Q: The target is eukaryotic translation initiation factor 5A-4, with this sequence: MSDEEHHFESKADAGASKTYPQQAGTIRKNGYIVIKGRPCKVVEVSTSKTGKHGHAKCHFVAIDIFNAKKLEDIVPSSHNCDVPHVNRTDYQLIDISEDGFVSLLTENGNTKDDLRLPTDDTLLNQVKGGFEEGKDLVLSVMSAMGEEQICAVKDIGTKT

The starting minibinder is: SRAEREAAAADRRRFIRHLEGRIEELRVKLRANAGTEEGRKAQARIERLQAYIRLTERMIAPLQ

A model of the two together, with the target as the first chain:
Amino acid sequence: MSDEEHHFESKADAGASKTYPQQAGTIRKNGYIVIKGRPCKVVEVSTSKTGKHGHAKCHFVAIDIFNAKKLEDIVPSSHNCDVPHVNRTDYQLIDISEDGFVSLLTENGNTKDDLRLPTDDTLLNQVKGGFEEGKDLVLSVMSAMGEEQICAVKDIGTKT
Amino acid sequence: SRAEREAAAADRRRFIRHLEGRIEELRVKLRANAGTEEGRKAQARIERLQAYIRLTERMIAPLQ
């Protein structure tokens, strides 16, 4: 009986788990949900009253956190949904290569050099413009379900 | 763990090699654009990258 617990602890869940289960009825606006295999941020939740005979339903309207497309799902309130582990890490921008890759570093010494400049015009202009002006920039990188994207930029100016 | 420290050190050495390659690209640009704003920008980037390489090198020693 305990072998199942030891087996689950050892490898599969820790290394491969991109999501965790949560009942639909407990997922709130600004929470996260997987819809059609996509990590999404919930912008609206409504509950159907026609399910009062034992099965209320939750209607989720959510935005894909990477491509910004709207997705919807209807799930019985008592059913589990998949919820993505969403991480946001800040990096100092060290360099922009000629082919459009960024070199990034945390204050703890963690390195990253496999991301391209953002495709969003506003972010792109802020990152390139600020870097060319010699500003100290911090890039926020959002990650979920094996995807990563630069999602914000801050000019931290002169640190004191 | 030792394995995590060794992986982190290896990542930092790889990152340094990447920045060194970038510096070589900028030296080509500097030579091609000597005396211009483009050349001065390349020189400034080289100096900044060299400073970051030194900083990153200092972060390897604690992992040993």

None of these binders has been made or tested, so all structures and binding effects are predictions.

What happens with K29→E in the binder's first helix, plus R45→H and Y52→T in its second?

A: Computed binding goes down, so the start remains the working design. Position 29 loses its salt bridge to target E98 and now carries a like charge. H45 trades a salt bridge with target E132 for a hydrogen bond to D95. T52 still touches target I94 but lacks the tyrosine's contacts with Q92. This design alone cannot separate the three effects.

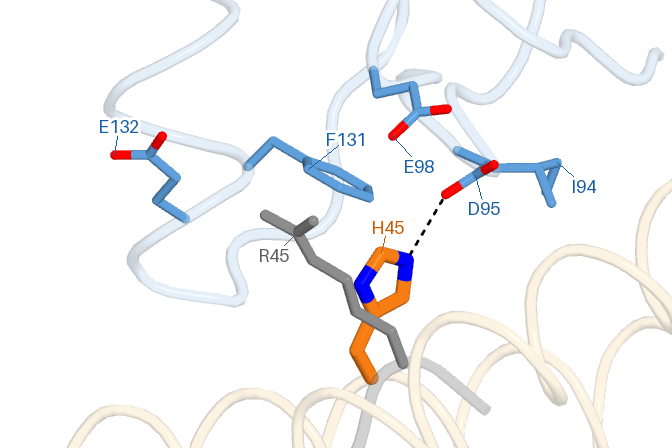
R45→H near target D95, F131 and E132, with the old side chain gray, the new one orange and target residues blue. These views use one predicted model apiece and draw its polar contacts as dashes; a bond that most other predictions lack is treated as absent in the text.

Q: What about R45→H alone?

A: Computed binding goes up, and this becomes the working design. Histidine stays against target F131 and hydrogen-bonds to D95, which may suit this spot better than arginine's long reach to E132. Binder R48 gains packing against target F131 and G134, and binder D11 bonds to target T111, though binder F15 leaves target L104. The previous loss therefore seems to stem from one or both of the other mutations.

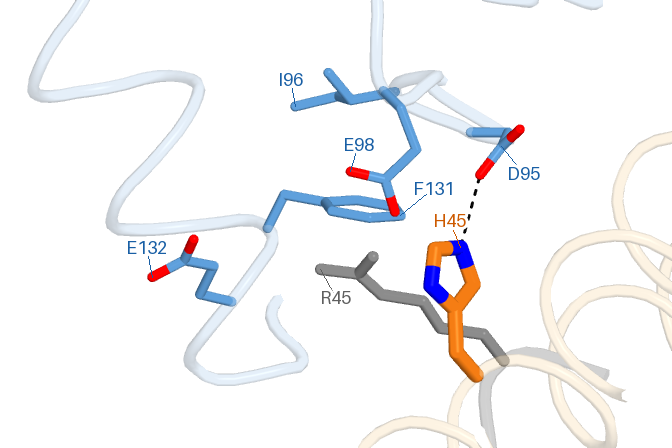
R45→H with target D95, F131 and E132.

Q: How do R14→Q, L19→F and R22→L fare, all in the first helix?

A: The model makes this design far less likely to bind, and it is dropped. It has no reliable placement, so its contacts are unknown. In the working design, R14 and R22 pair with target D113 and D95, while L19 rests on target I94. Removing two positive charges that face acidic residues is a plausible cause.

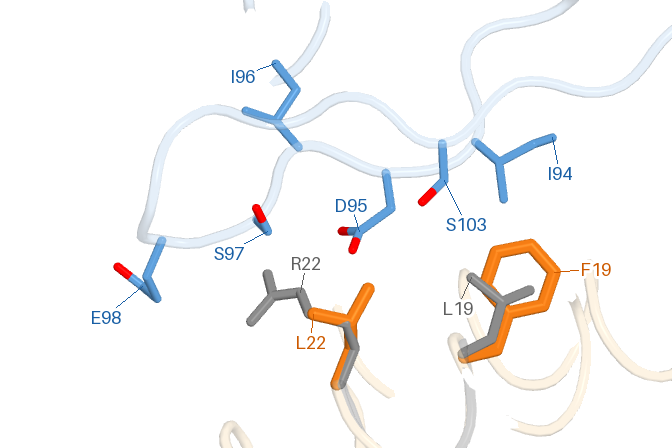
R22→L and L19→F overlaid on the earlier pose, near target I94, D95 and S97.

Q: And D11→A, F15→N and R22→E, along the same helix?

A: Computed binding falls sharply, with no trustworthy bound structure. Alanine cannot make D11's hydrogen bond to target T111, and asparagine lacks the ring that F15 lays across target S103, T111 and D113. Glutamate at 22 would bring negative charge toward target D95. Any of these could contribute.

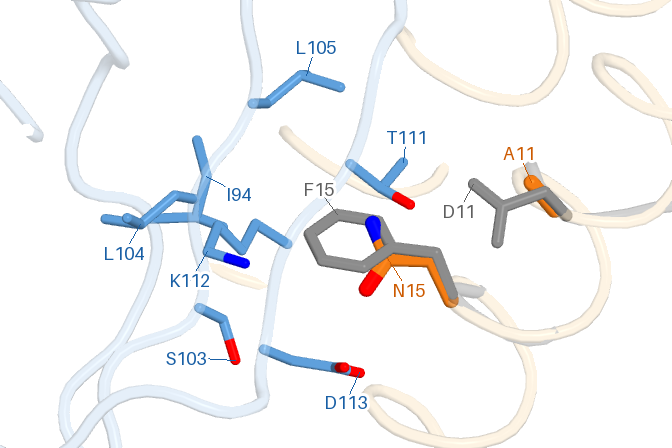
F15→N and D11→A on the earlier pose, beside target S103, T111 and D113.

Q: What comes of R14→Q and R22→K with L55→E in the second helix?

A: There is a large drop in computed binding, and the binder's position is uncertain. Glutamine cannot form R14's salt bridge to target D113. Lysine retains R22's charge, but may not reach both target D95 and the I96 backbone as arginine's forked tip does. L55 only grazes target L105, though a charge beside that leucine could be unwelcome.

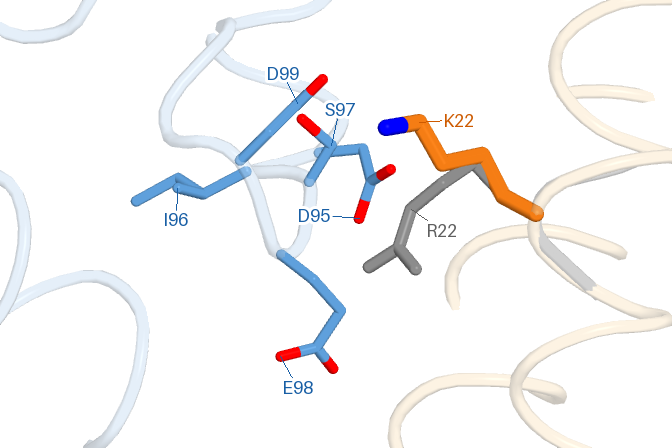
R22→K superimposed on the earlier pose, with target D95, I96 and S97.

Q: What does R12→K do by itself, early in the first helix?

A: It sends computed binding far down. R12 hydrogen-bonds to the backbone of target N108 and G109, whereas lysine keeps only the bond and packing at G109. Elsewhere, binder R48 loses its contacts with target G134 and the K135 backbone. Those distant losses may matter too, and preserving the charge is evidently not enough.

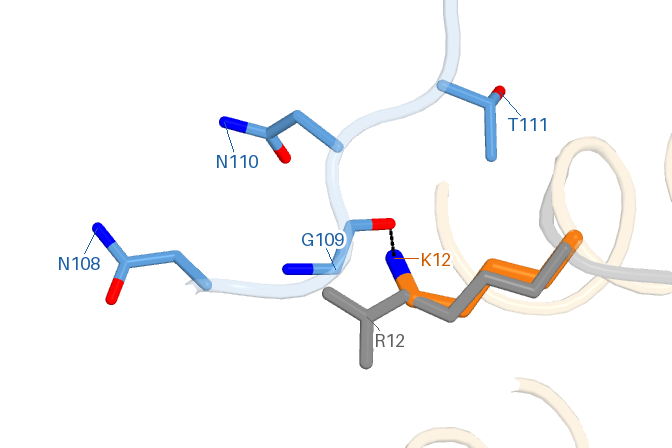
R12→K next to target N108 and G109.

Q: Suppose the mutations are R12→Q, R14→Q and R22→K?

A: Binding becomes much less likely by the model, which cannot settle on a complex. The three arginines normally engage the target at separate points: the N108 and G109 backbone, T111 and D113, and the stretch from D95 to S97. Shorter side chains may loosen the helix along its length, but no single mutation can be blamed.

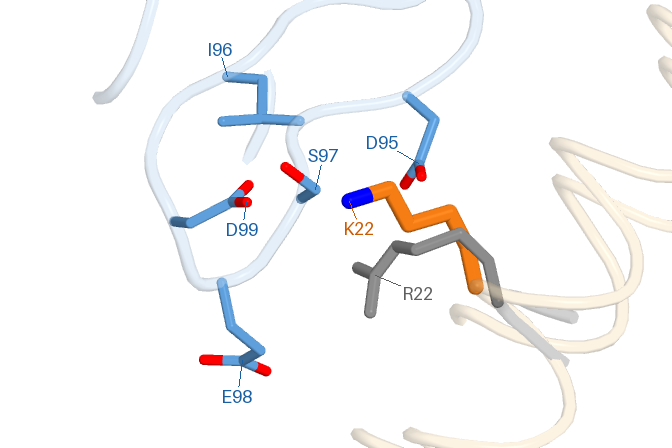
R22→K placed on the earlier pose, near target D95, S97 and E98.

Q: How about A8→Q, near the start of the first helix?

A: Computed binding stays about level, and the working design keeps A8. Neither alanine nor glutamine makes a lasting contact with the target, so the added amide apparently finds no partner.

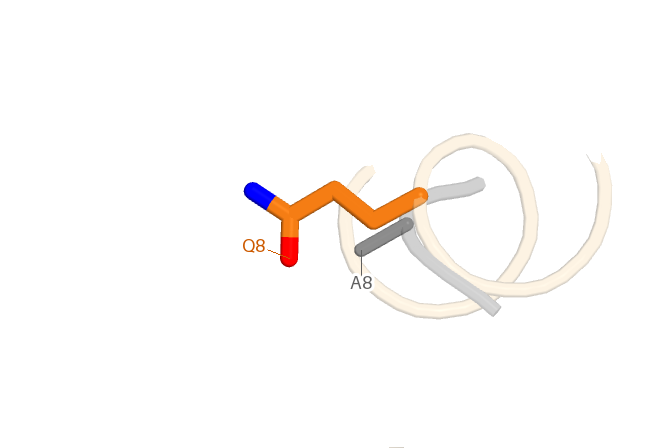
A8→Q, with no target residue near enough to draw.

Q: What follows from R12→K, L19→Q and, in the second helix, R48→K?

A: Computed binding drops steeply. K12 retains just a hydrogen bond to the target G109 backbone. Q19 exchanges nonpolar contact with target I94 for a hydrogen bond to S103, while binder H18 loses its own bond there. K48 finds a salt bridge with target D136, but gives up arginine's backbone bonds to F131 and K135 and its packing against F131 and G134. Since R12→K is costly alone, the others' share is unclear.

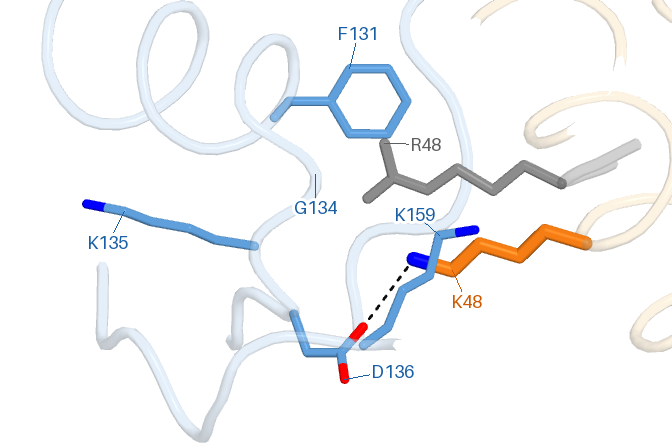
R48→K among target F131, G134, K135 and D136.

Q: And D11→H, F15→Y and R22→H?

A: This design is far less likely to bind, by the model, and its contacts cannot be read with confidence. Histidine at 22 is shorter than arginine and mostly neutral, so it probably cannot sustain the salt bridge to target D95. Tyrosine adds a hydroxyl where F15 meets target S103 and T111, and H11 may not reproduce D11's bond to that threonine.

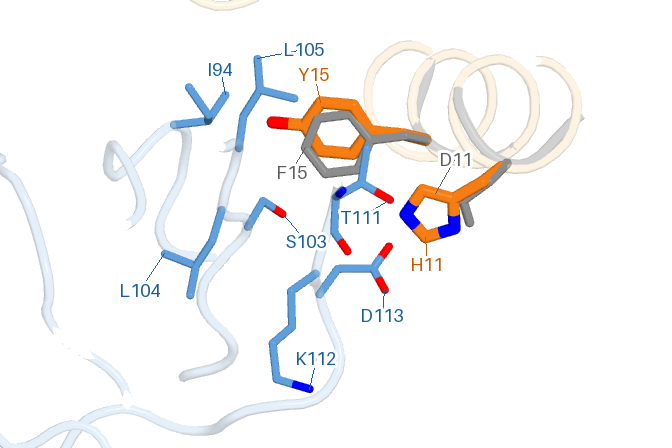
F15→Y and D11→H overlaid on the earlier pose, by target S103, T111 and D113.

Q: Where do L19→T, R48→Q and Y52→R lead?

A: Computed binding goes a long way down, and no dependable arrangement emerges. Binder L19 and Y52 both cover target I94, so a small polar residue and a charged one may leave that nonpolar side chain poorly matched. Glutamine may also fall short of the target F131 and K135 backbone that R48 reaches.

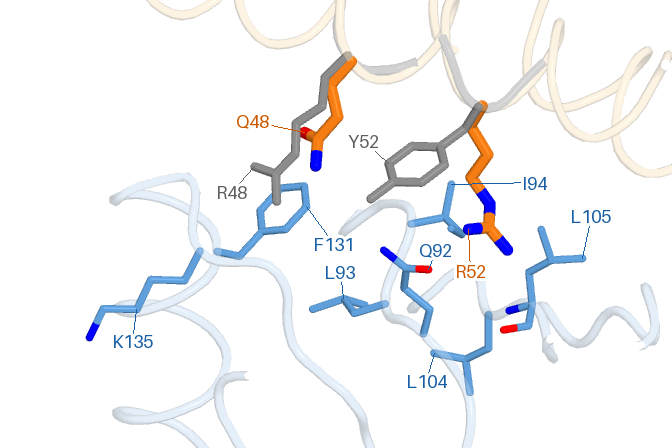
Y52→R and R48→Q on the earlier pose, with target Q92, I94, F131 and K135.

Q: What about D11→E, H18→K and Y52→T?

A: Computed binding rises, and all three join H45 in the working design. E11 preserves the hydrogen bond to target T111. K18 replaces histidine's bond to target S103 with packing and a salt bridge at D113, giving that aspartate a second positive partner alongside binder R14. T52 keeps target I94 and releases Q92. The new charge pair may explain the gain, but it is not isolated. As Y52→T is tolerated here, K29→E looks the likelier problem in the first design.

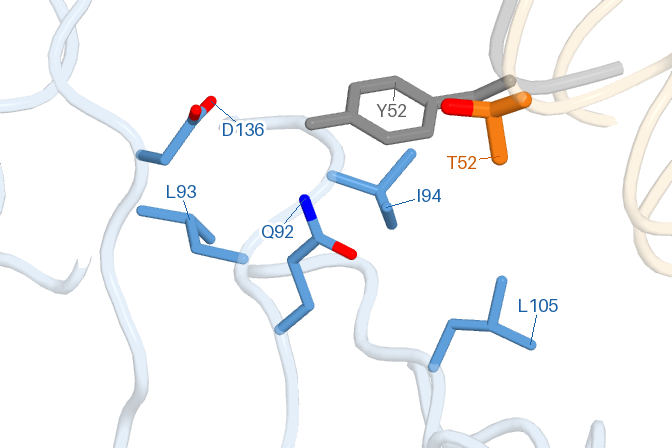
Y52→T beside target Q92 and I94.

Q: How does A8→Q fare on this new background?

A: The model rates binding about equally likely, so the mutation is not carried forward. Position 8 again has no steady contact with either side chain, which suggests it lies outside the interface.

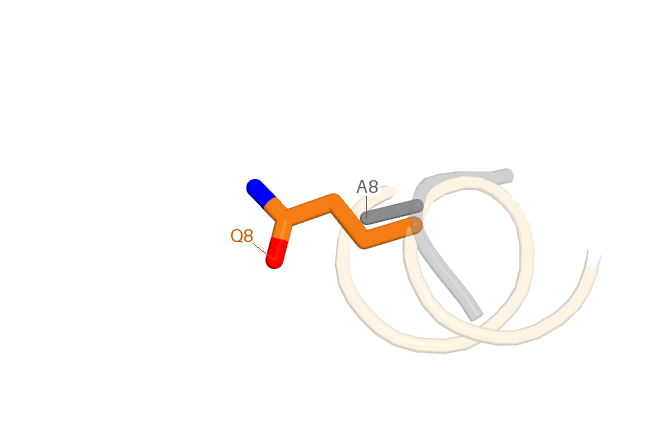
A8→Q, without any target residue in drawing range.

Q: And L19→F on its own?

A: Computed binding falls heavily. Phenylalanine touches target I94, as leucine does, and also reaches S103. Around it, binder K18 stops packing against target D113 and bonds to S103, while binder F15 gains contact with target D113. In the second helix, R48 loses its bond to the target F131 backbone and L49 leaves target D95. The larger ring seems to disturb the fit of both helices.

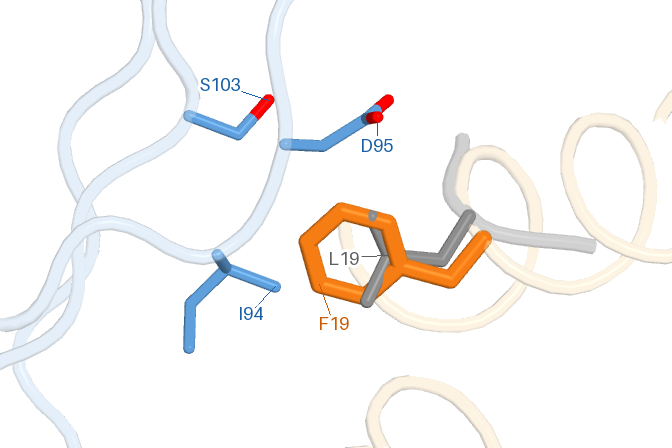
L19→F with target I94, D95 and S103.

Q: What happens with R12→S, K18→R and, late in the second helix, M59→F?

A: By the model, binding is far less likely, and the binder cannot be placed reliably. R12 and M59 both lie against target G109 in the working design. Serine may be too small to cover that spot and phenylalanine too rigid to replace methionine. R18 could in principle still pair with target D113, but the cause remains unresolved.

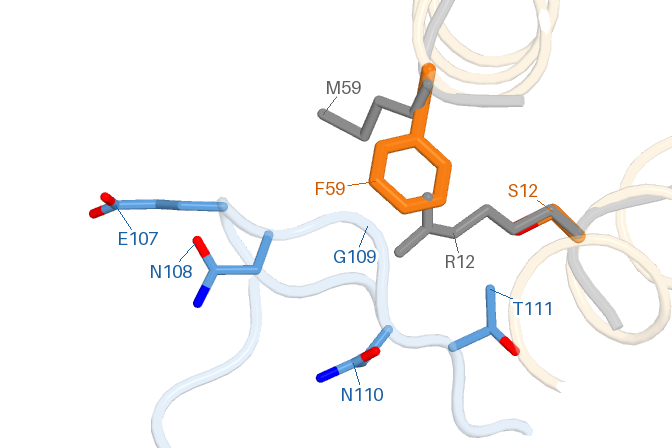
M59→F and R12→S superimposed on the earlier pose, near target E107, N108 and G109.

Q: How about R12→K with K41→L and L49→E in the second helix?

A: A large fall in computed binding results, with no credible bound structure. K41 has no stable target contact to lose. L49 sits against target I94 and D95, where glutamate would face a nonpolar side chain and a like charge. That looks unfavorable, although R12→K could account for the fall by itself.

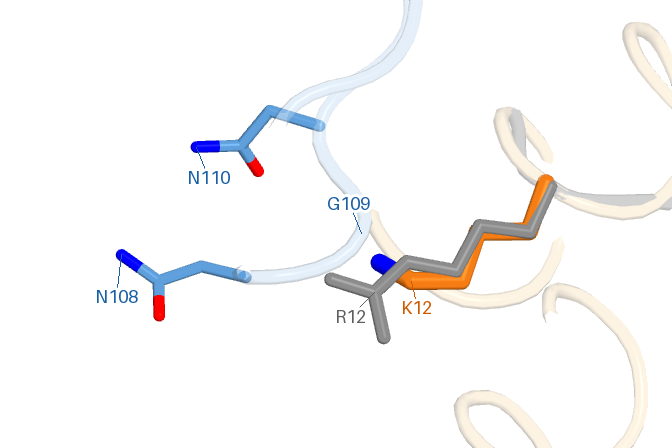
R12→K on the earlier pose, beside target N108, G109 and N110.

Q: What do R12→L, T52→S and T56→V do together?

A: Computed binding goes up, and the working design takes all three. L12 rests against target G109 without arginine's backbone hydrogen bonds, so those appear dispensable here. In the second helix, S52 maintains contact with target I94, and V56, like threonine, only brushes target L105. Binder M59 gains packing against target L105 and E107, while binder L49 loses target I94. Closer nonpolar packing around L105 and G109 on the target may be the benefit, but no one mutation can take the credit.

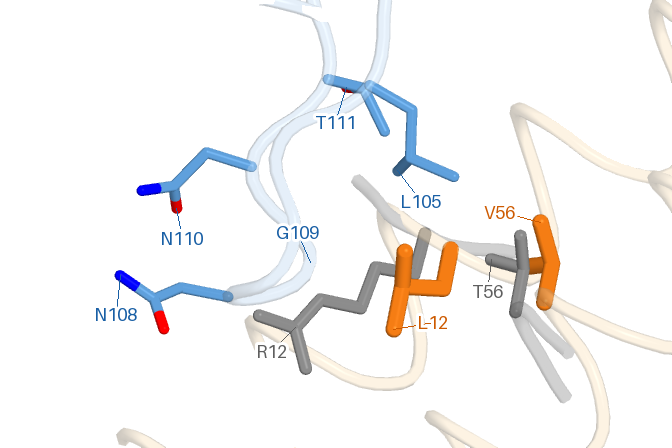
R12→L and T56→V near target L105, N108 and G109.

Q: And L55→V, in the second helix?

A: Computed binding is essentially unchanged, and L55 stays. Leucine only skims target Q92 and L105, and the shorter valine makes no persistent contact, so there is probably little to lose.

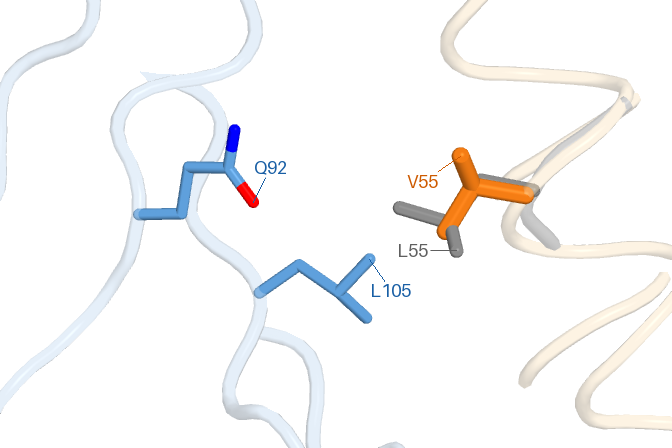
L55→V alongside target Q92 and L105.

Q: What is the effect of F15→I, K18→R and R48→L?

A: The design is much less likely to bind, according to the model, and is set aside. The binder shifts on the target. I15 leaves the phenylalanine's place on target I94 and S103 for G109 and N110, still touching T111. R18 keeps a salt bridge to target D113 and bonds to T111, but binder R14 and E11 lose their respective links to those residues. L48 touches target F131 and E132 yet cannot make arginine's hydrogen bonds to the backbone. The new contacts apparently do not compensate.

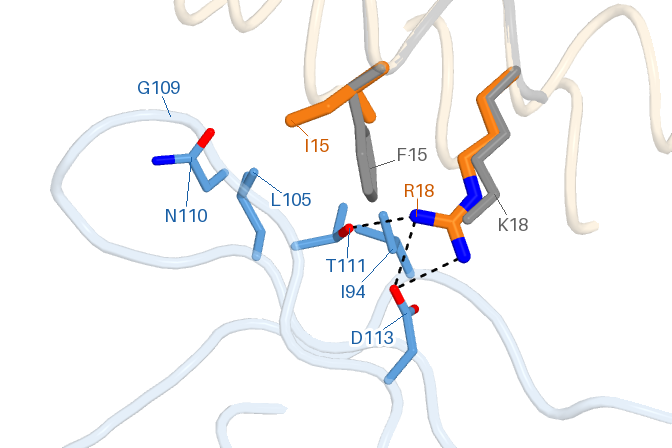
F15→I and K18→R with the old binder laid onto the new pose, near target I94, G109, T111 and D113.

Q: Which design comes out best overall?

A: It is the working design carrying D11→E, R12→L, H18→K, R45→H, Y52→S and T56→V, whose computed binding is far above that of the start. Its sequence is: SRAEREAAAAELRRFIRKLEGRIEELRVKLRANAGTEEGRKAQAHIERLQASIRLVERMIAPLQ

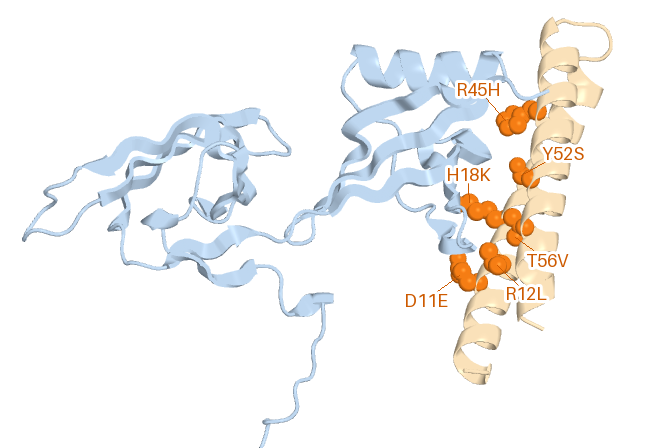
The whole final complex, with the target pale blue, the binder pale orange and side chains that differ from the start as orange spheres.

Q: What does this target want from a binder?

A: The predictions favor a nonpolar center flanked by positive charges. Binder F15 and L19 cover target I94, helped by position 52, where a small serine suffices. R14 and K18 pair with target D113 on one side, while R22 and K29 meet the acidic patch of target D95 and E98 on the other. Every design replacing R22 fares far worse, though always with other mutations present.

In the second helix, the model favors histidine at 45, between target D95 and F131, the only gain traced to a single mutation. It also appears to favor arginine at 48 for the target F131 and K135 backbone, and leucine at 49 beside target D95. At the far end, binder L12 and M59 supply nonpolar contact around target G109, and binder E11 hydrogen-bonds to target T111. The changes tried alone at binder positions 8 and 55 matter little.

The predictions argue most directly against lysine at 12 and phenylalanine at 19. With less certainty, they discourage acidic residues facing target D95 or E98, polar replacements for binder F15 or L19, and removing the arginines at 14, 22 and 48.